Researcher: The target is bacterial GrpE, a nucleotide exchange factor for the chaperone DnaK.

Target sequence: MTNDENFEIEAAEGKSQEPATDAEDLVAILKERLEMIVAEREALKADFLVTQADFANTRRRIEQKAKDDQKFASQRLITELIPVLDNFERTIRYIEGGVTAEQMLEGIQAVEKQLFGILQKQGVGRISPLGQEFDPERHEAIAIAKSDQPDDTVIEVLETGYTLSDRVVRPARVKVAG

Starting binder: SDRDRGRSRDERERDRREREENRLIFEILRNAILRIANRILRPAREKGLLSEPITRLVNRIARVMIDVLRIRLL

Predicted complex (target, then binder):
Amino acid sequence: MTNDENFEIEAAEGKSQEPATDAEDLVAILKERLEMIVAEREALKADFLVTQADFANTRRRIEQKAKDDQKFASQRLITELIPVLDNFERTIRYIEGGVTAEQMLEGIQAVEKQLFGILQKQGVGRISPLGQEFDPERHEAIAIAKSDQPDDTVIEVLETGYTLSDRVVRPARVKVAG
Amino acid sequence: SDRDRGRSRDERERDRREREENRLIFEILRNAILRIANRILRPAREKGLLSEPITRLVNRIARVMIDVLRIRLL
């Protein structure tokens, strides 16, 4: 139990004659602020619950469809992403219990590792072409800079790209020598 | 395509319904991913020097999941 309920004002001092008026004003201000905070918290909870319900229903549909449709390998990938989303959501509950910045980063890095482990097994490749020749089918050049590397060499990867079964999902965004 | 030209009205209608269902599933999953990411990002703003690395990591995870879902469903 917290000590918030034990607020007391000592009236033995010469300024004690105003504590009731000041306390009434302070209580009214705090009550209004509490009501605002409670309303905001309830709105956030409601929004979270709606999102959770939608996700749960969608998860159930996807898992059932994956069981019934073994002909389509792509459904397996989507079904394997569900545990990643579950761990993302678990991280929210963990964070709400209070964590250090390092603990938060470490937990989210674990989620990323899980995600890419699943993606790699399902044929997702990364495009990180540092030091390679620029390829307009797989890379997007967003800057050209002078360098001691040959012209059209990728000298910096600003965003990693991805393939799925040899199809480019997102090109790598790169800086090239020129 | 040649495939579309040789298909019956019932096959084209089934394909349309499947595409519409996949778009709905994609939007639900996209919204769930973004919602979860934003709930993590809110407390991440208060993590000092690690706030920006954490934010970039969360956004990267969310974007990768959404991009993969887009390719597979759409």
């Amino acid at each position: 139990m917290t000590n918030d309920e034990n607020f007391e004002i000592e009236a033995a001092e010469g300024k004690s004659q105003e504590p009731a008026t000041d306390a009434e004003d302070l209580v009214a201000i705090l009550k209004e602020r509490l009501e605002m905070i409670v309303a905001e918290r309830e709105a956030l909870k409601a929004d979270f619950l709606v999102t959770q319900a939608d996700f749960a229903n969608t998860r159930r549909r996807i898992e059932q469809k994956a069981k019934d449709d073994q002909k389509f390998a792509s459904q397996r990938l989507i079904t394997e992403l569900i545990p990643v989303l579950d761990n993302f959501e678990r991280t929210i509950r963990y964070i709400e219990g209070g964590v250090t910045a390092e603990q938060m980063l470490e937990g989210i890095q674990a989620v990323e590792k899980q995600l890419f482990g699943i993606l790699q097994k399902q044929g997702v490749g990364r495009i990180s072409p540092l030091g390679q020749e620029f390829d307009p089918e797989r890379h997007e050049a967003i800057a050209i800079a002078k360098s001691d590397q040959p012209d059209d060499t990728v000298i910096e990867v600003l965003e990693t790209g991805y393939t799925l079964s040899d199809r480019v999902v997102r090109p790598a965004r790169v800086k090239v020598a020129g | 395509s040649d495939r579309d030209r040789g298909r019956s009205r019932d096959e084209r209608e089934r394909d349309r319904r499947e595409r519409e269902e996949n778009r709905l599933i994609f939007e639900i999953l996209r919204n769930a991913i973004l919602r979860i990411a934003n709930r993590i990002l809110r407390p991440a703003r208060e993590k000092g020097l690690l706030s920006e690395p954490i934010t970039r990591l969360v956004n990267r995870i969310a974007r990768v999941m959404i991009d993969v879902l887009r390719i597979r469903l759409l």

Where does the binder sit?

Modeller: Its second and third helices lie on a largely helical surface of the target, including Leu85, Phe88, Ile108 and Glu112. All structures and binding effects here are a prediction model's presumably sensible guesses, not measurements.

Researcher: What does F26N do in the binder's second helix?

Modeller: It underperforms badly in silico. Phe26 has no stable target contact, yet the variant cannot be placed reliably. Contacts don't explain this; asparagine may weaken the helix.

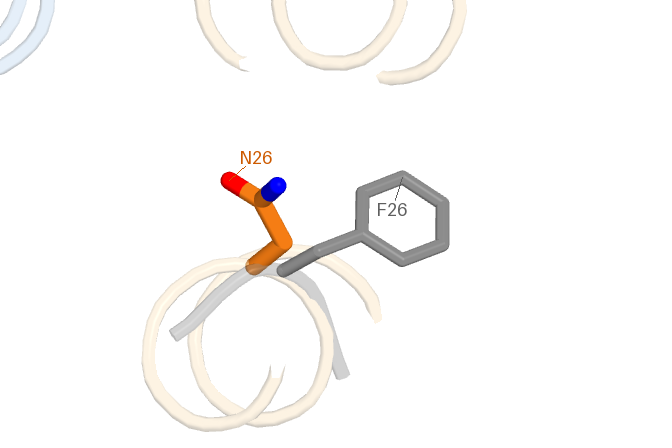
F26N, with no target residue close enough to draw; close-ups show old side chains gray, new ones orange and target residues blue. Throughout, dashed lines are the polar contacts of just the one model drawn; the description keeps to bonds found in a majority of the models.

Researcher: And L57E, in the third helix?

Modeller: It is predicted to impair binding severely, leaving no dependable binding mode. Leu57 rests against the target's Ile108, Gln109 and Glu112, so glutamate probably sacrifices nonpolar packing while facing a like charge.

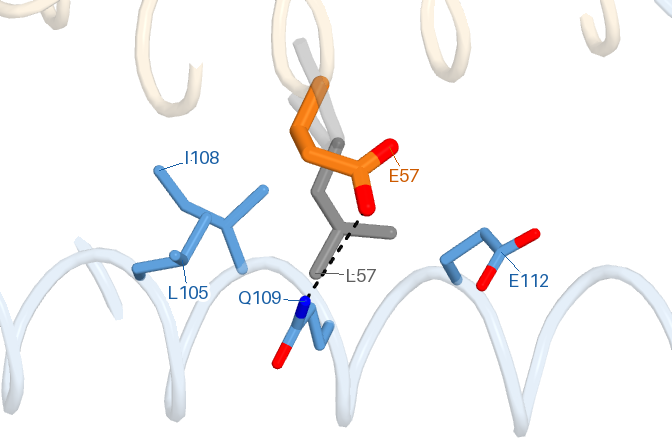
L57E with target Leu105, Ile108, Gln109 and Glu112.

Researcher: How about V64E, further along?

Modeller: This is predicted to be very damaging, and the placement becomes uncertain. Val64 meets the target's Leu115, Phe116 and Tyr162, where burying a charge is probably costly.

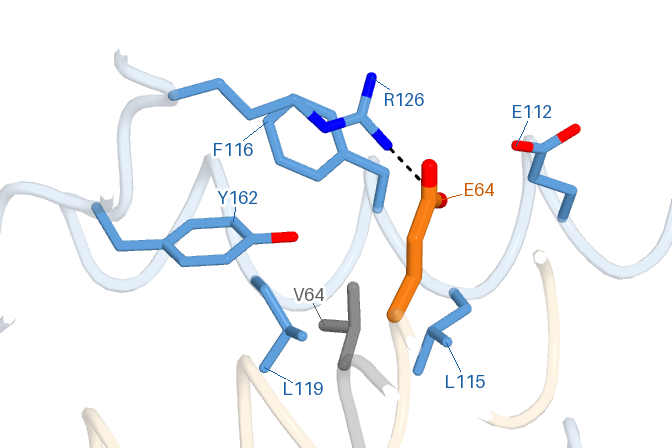
V64E with target Glu112, Leu115, Phe116 and Tyr162.

Researcher: What happens with I61V, between those positions?

Modeller: It outperforms the start in silico and becomes the parent sequence. The shorter side chain keeps the target's Phe88 and Glu112 but loses Val111. Elsewhere, binder Asp67 and Ile71 reach target Tyr162, while binder Arg63 loses both its salt bridge to target Glu159 and its unfavorable proximity to Arg170. Less bulk may let the helix settle differently.

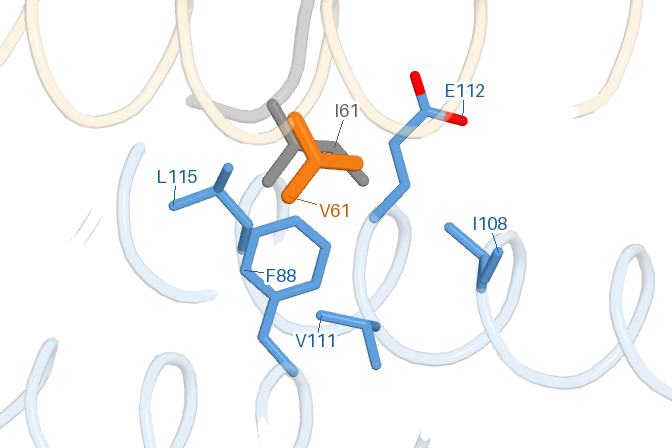
I61V with target Phe88, Val111 and Glu112.

Researcher: What does F26N do on this parent?

Modeller: Again it underperforms badly in silico, with no trustworthy arrangement. Phe26 still lacks a lasting target contact, so its role may be within the binder.

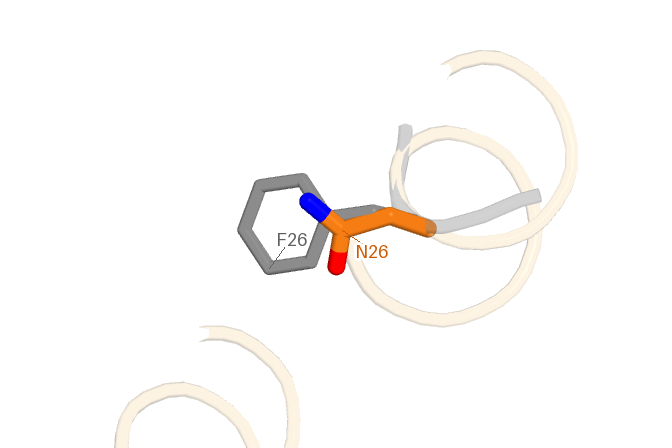
F26N, with no target residue close enough to draw.

Researcher: And R72M, near the third helix's end?

Modeller: It is predicted to be neutral and is not kept. Arg72 touches the target's Leu77 and hydrogen-bonds with Ser74 and Gln122. Methionine instead lies against Ser74, Leu77 and Leu164, so nonpolar contact may offset the lost bonds.

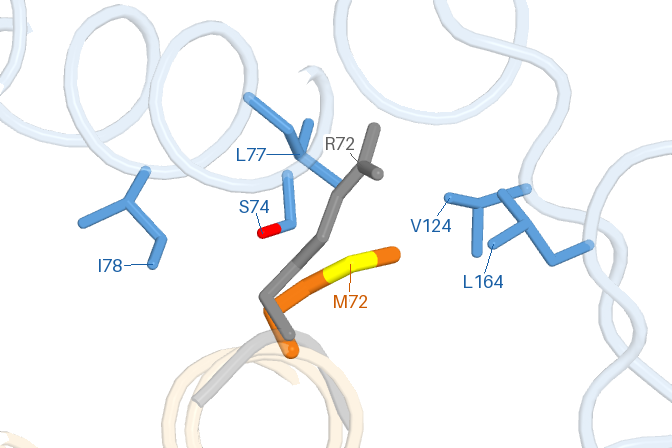
R72M with target Ser74, Leu77 and Leu164, the old binder overlaid on the new pose.

Researcher: What about I36F in the second helix?

Modeller: Binding is predicted to suffer greatly, and no clear pose emerges. Ile36 sits against the target's Phe88 and Glu89, where a rigid ring may not fit.

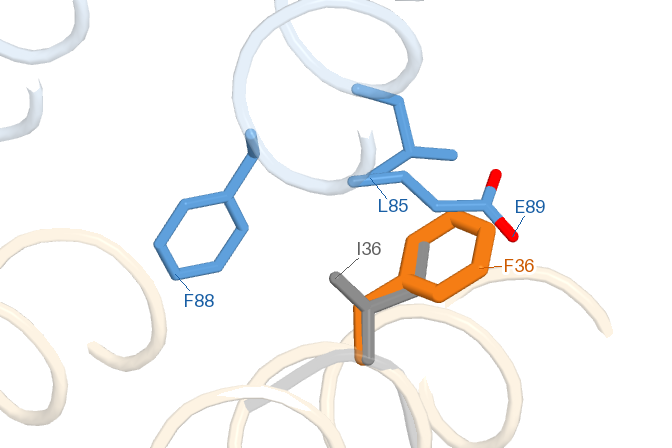
I36F, overlaid on the earlier pose, with target Leu85, Phe88 and Glu89.

Researcher: And V58I in the third?

Modeller: It is predicted to be highly damaging, leaving the complex ill-defined. Val58 contacts the target's Phe88 and Ile108, apparently too snugly for even one extra carbon.

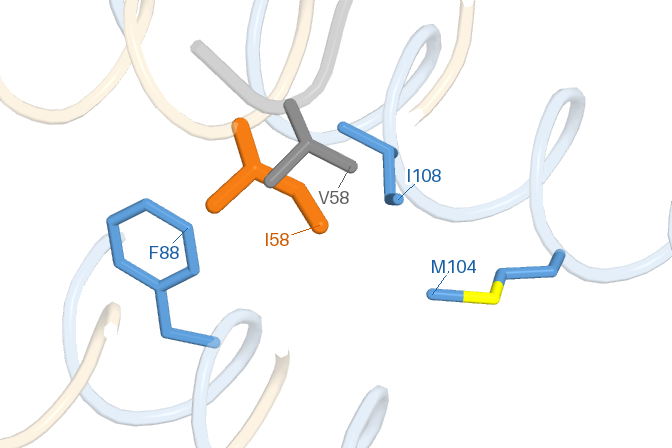
V58I with target Phe88, Met104 and Ile108.

Researcher: How does A37L fare?

Modeller: It falls far behind the parent sequence in silico, with no convincing placement. Binder Ala37 already touches target Phe88, so leucine probably crowds the ring.

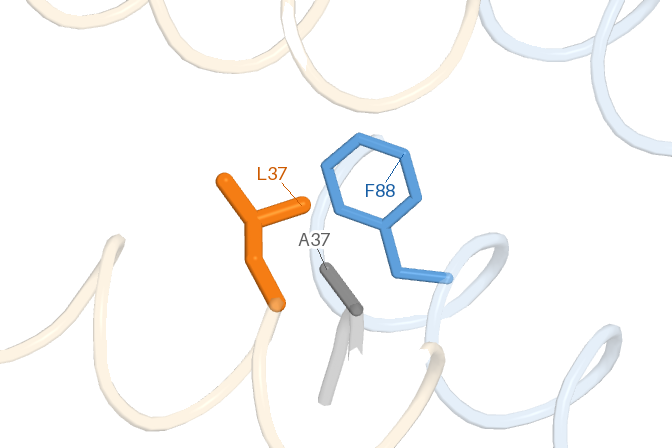
A37L with target Phe88.

Researcher: What about E18Y/I36L/L69I, spanning both helices?

Modeller: The combination is predicted to impair binding. Glu18 only grazes target Lys71, and tyrosine finds no regular partner. Leu36 keeps target Glu89 but loses Phe88, while Ile69 retains target Leu81. The lost aromatic contact is a plausible cause, but no substitution is isolated.

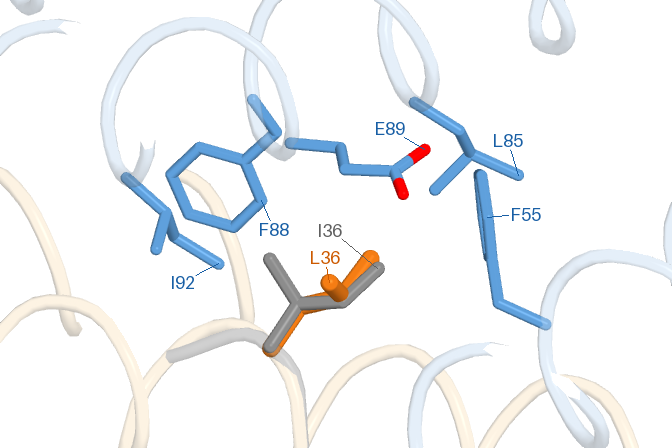
I36L with target Leu85, Phe88 and Glu89, the old binder overlaid on the new pose.

Researcher: And P43V, late in the second helix?

Modeller: It is predicted to improve binding and joins I61V in the parent sequence. Proline only brushes target Ile95, whereas valine packs against it, and binder Lys47 gains contact with target Glu96. Replacing proline also restores a backbone hydrogen-bond donor, which may steady the helix.

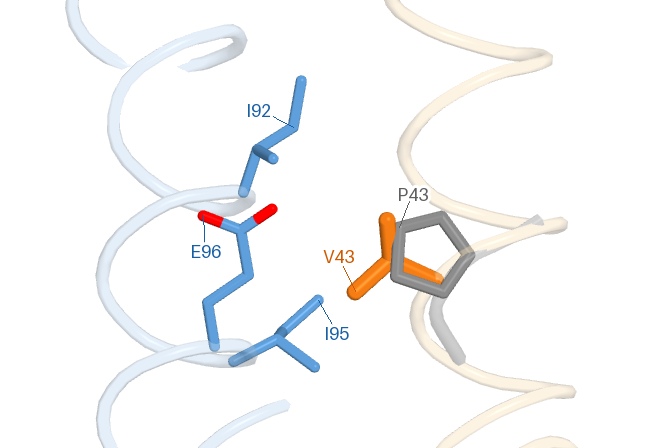
P43V with target Ile92, Ile95 and Glu96.

Researcher: What does I36V/V64T/R72M do?

Modeller: It outperforms the parent sequence in silico, and all three substitutions carry forward. Val36 keeps isoleucine's contacts with the target's Leu85, Phe88 and Glu89. Thr64, uncharged and shaped like valine, retains Leu115 but loses Phe116. Met72 gives up a hydrogen bond to Ser74 but lies against Ser74, Leu77 and Leu164. Binder Met65 also reaches target Val84. The fit may be closer overall, but no single substitution can be credited, and R72M alone was neutral earlier.

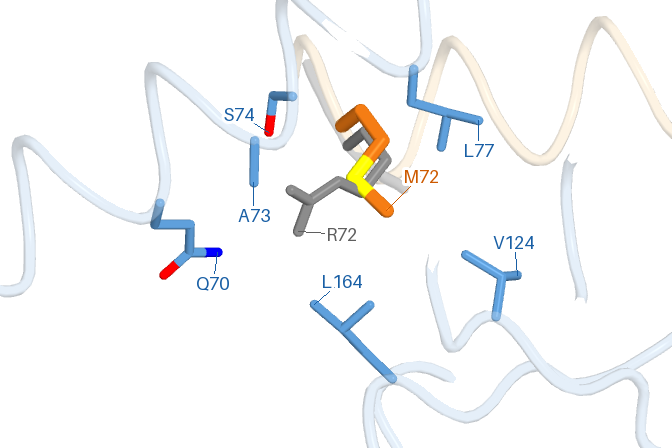
R72M with target Ser74, Leu77 and Leu164.

Researcher: How about L69M, in the third helix?

Modeller: It is predicted to be tolerated, without gain, so leucine stays. Both side chains contact the target's Ile78 and Leu81, suggesting that either nonpolar shape serves.

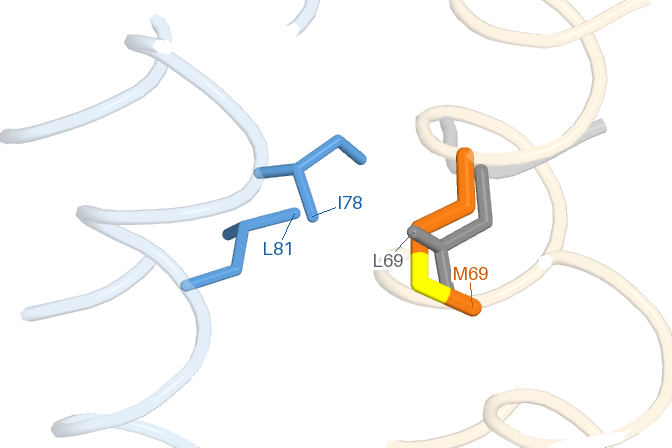
L69M with target Ile78 and Leu81.

Researcher: And L29I/R39I/V61Q?

Modeller: That variant underperforms drastically in silico and has no reliable pose. In the parent, Leu29 skims the target's Ile78 and Ile82, Arg39 leans on Ile92, and Val61 meets Phe88 and Glu112. A longer, polar glutamine beside Phe88 is a likely problem, though the other substitutions could contribute.

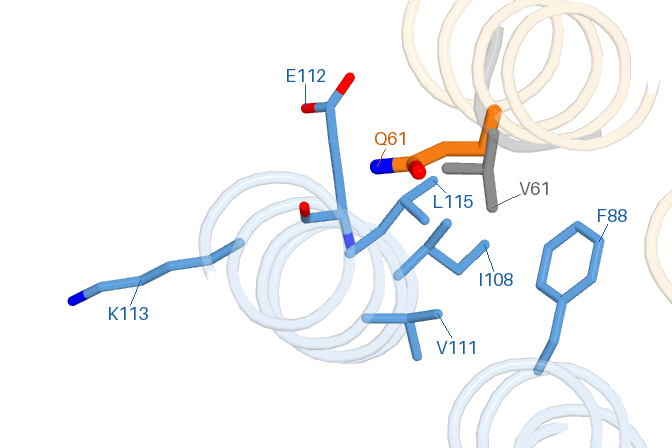
V61Q, overlaid on the earlier pose, with target Phe88, Val111 and Glu112.

Researcher: What happens with R60A, in the third helix?

Modeller: It is predicted to impair binding. Arg60 forms a salt bridge with target Glu112, while alanine makes no sustained contact, so the charge pair appears useful.

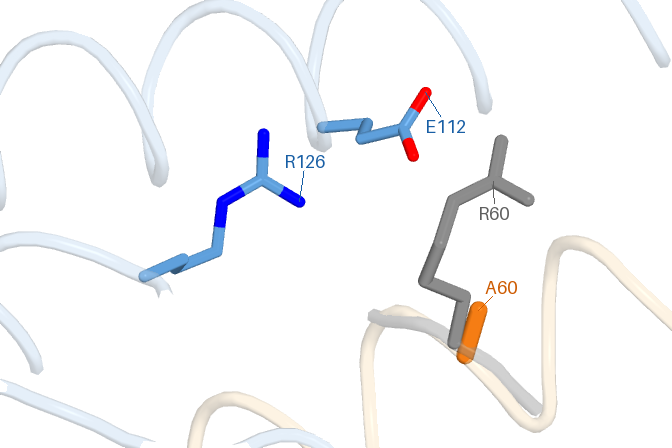
R60A with target Glu112 and Arg126.

Researcher: And V61W next door?

Modeller: It is predicted to be severely damaging, and the binder's position becomes unclear. Valine fits against the target's Phe88 and Glu112. Tryptophan probably overfills a space where even isoleucine does less well.

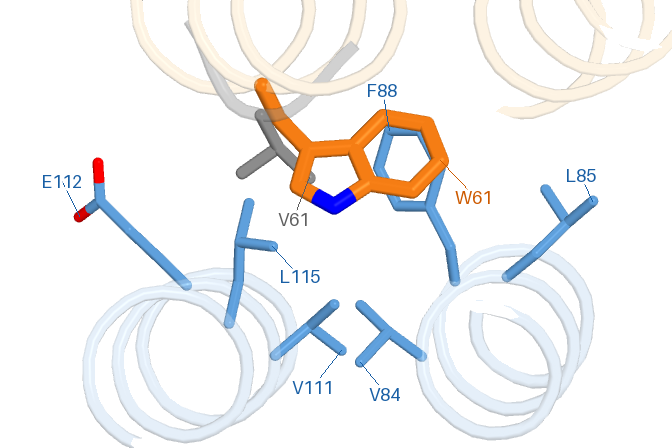
V61W, overlaid on the earlier pose, with target Phe88, Glu112 and Leu115.

Researcher: What about A37G in the second helix?

Modeller: It performs on a par with the parent sequence in silico and is not adopted. Alanine's contact with target Phe88 becomes marginal with glycine, and binder Glu18 loses its salt bridge to target Lys71. Given A37L, smallness seems to matter more here than the contact itself.

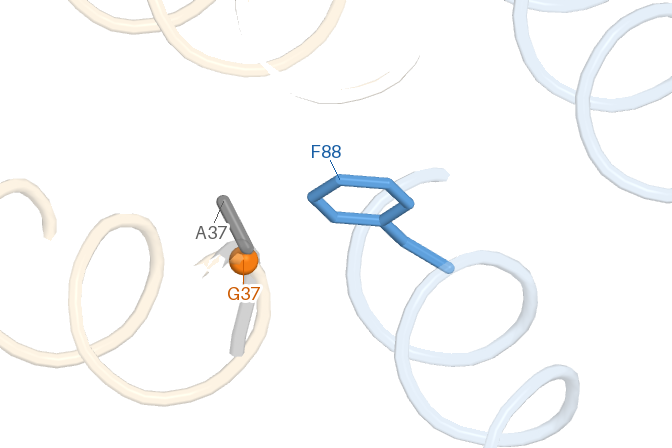
A37G with target Phe88.

Researcher: Which design is best overall?

Modeller: The one carrying I36V/P43V/I61V/V64T/R72M, which far outperforms the start in silico and has a confidently predicted interface.

Final binder: SDRDRGRSRDERERDRREREENRLIFEILRNAILRVANRILRVAREKGLLSEPITRLVNRVARTMIDVLRIMLL

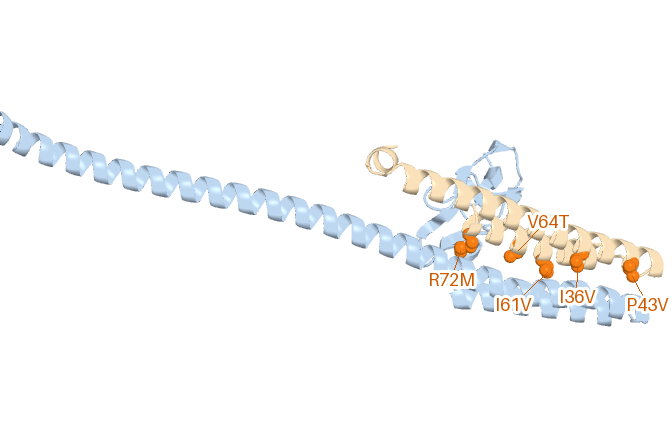
The final complex, with the target pale blue, the binder pale orange and side chains that differ from the start as orange spheres.

Researcher: So what does this target want from a binder?

Modeller: The predictions favor compact nonpolar side chains around the target's Phe88: valine at binder positions 36, 58 and 61 and alanine or glycine at 37, alongside Ile40 and Met65. They also favor binder Val43 against target Ile95, Leu57 against Ile108, and Arg60 paired with Glu112. Further along, they accept a small uncharged residue at binder position 64 against target Leu115, leucine or methionine at 69 against Ile78 and Leu81, and methionine or arginine at 72 beside Leu77.

They disfavor extra bulk at binder positions 36, 37, 58 and 61, glutamate at 57 or 64, and loss of Arg60. They also disfavor asparagine in place of Phe26, even though that residue makes no stable contact with the target.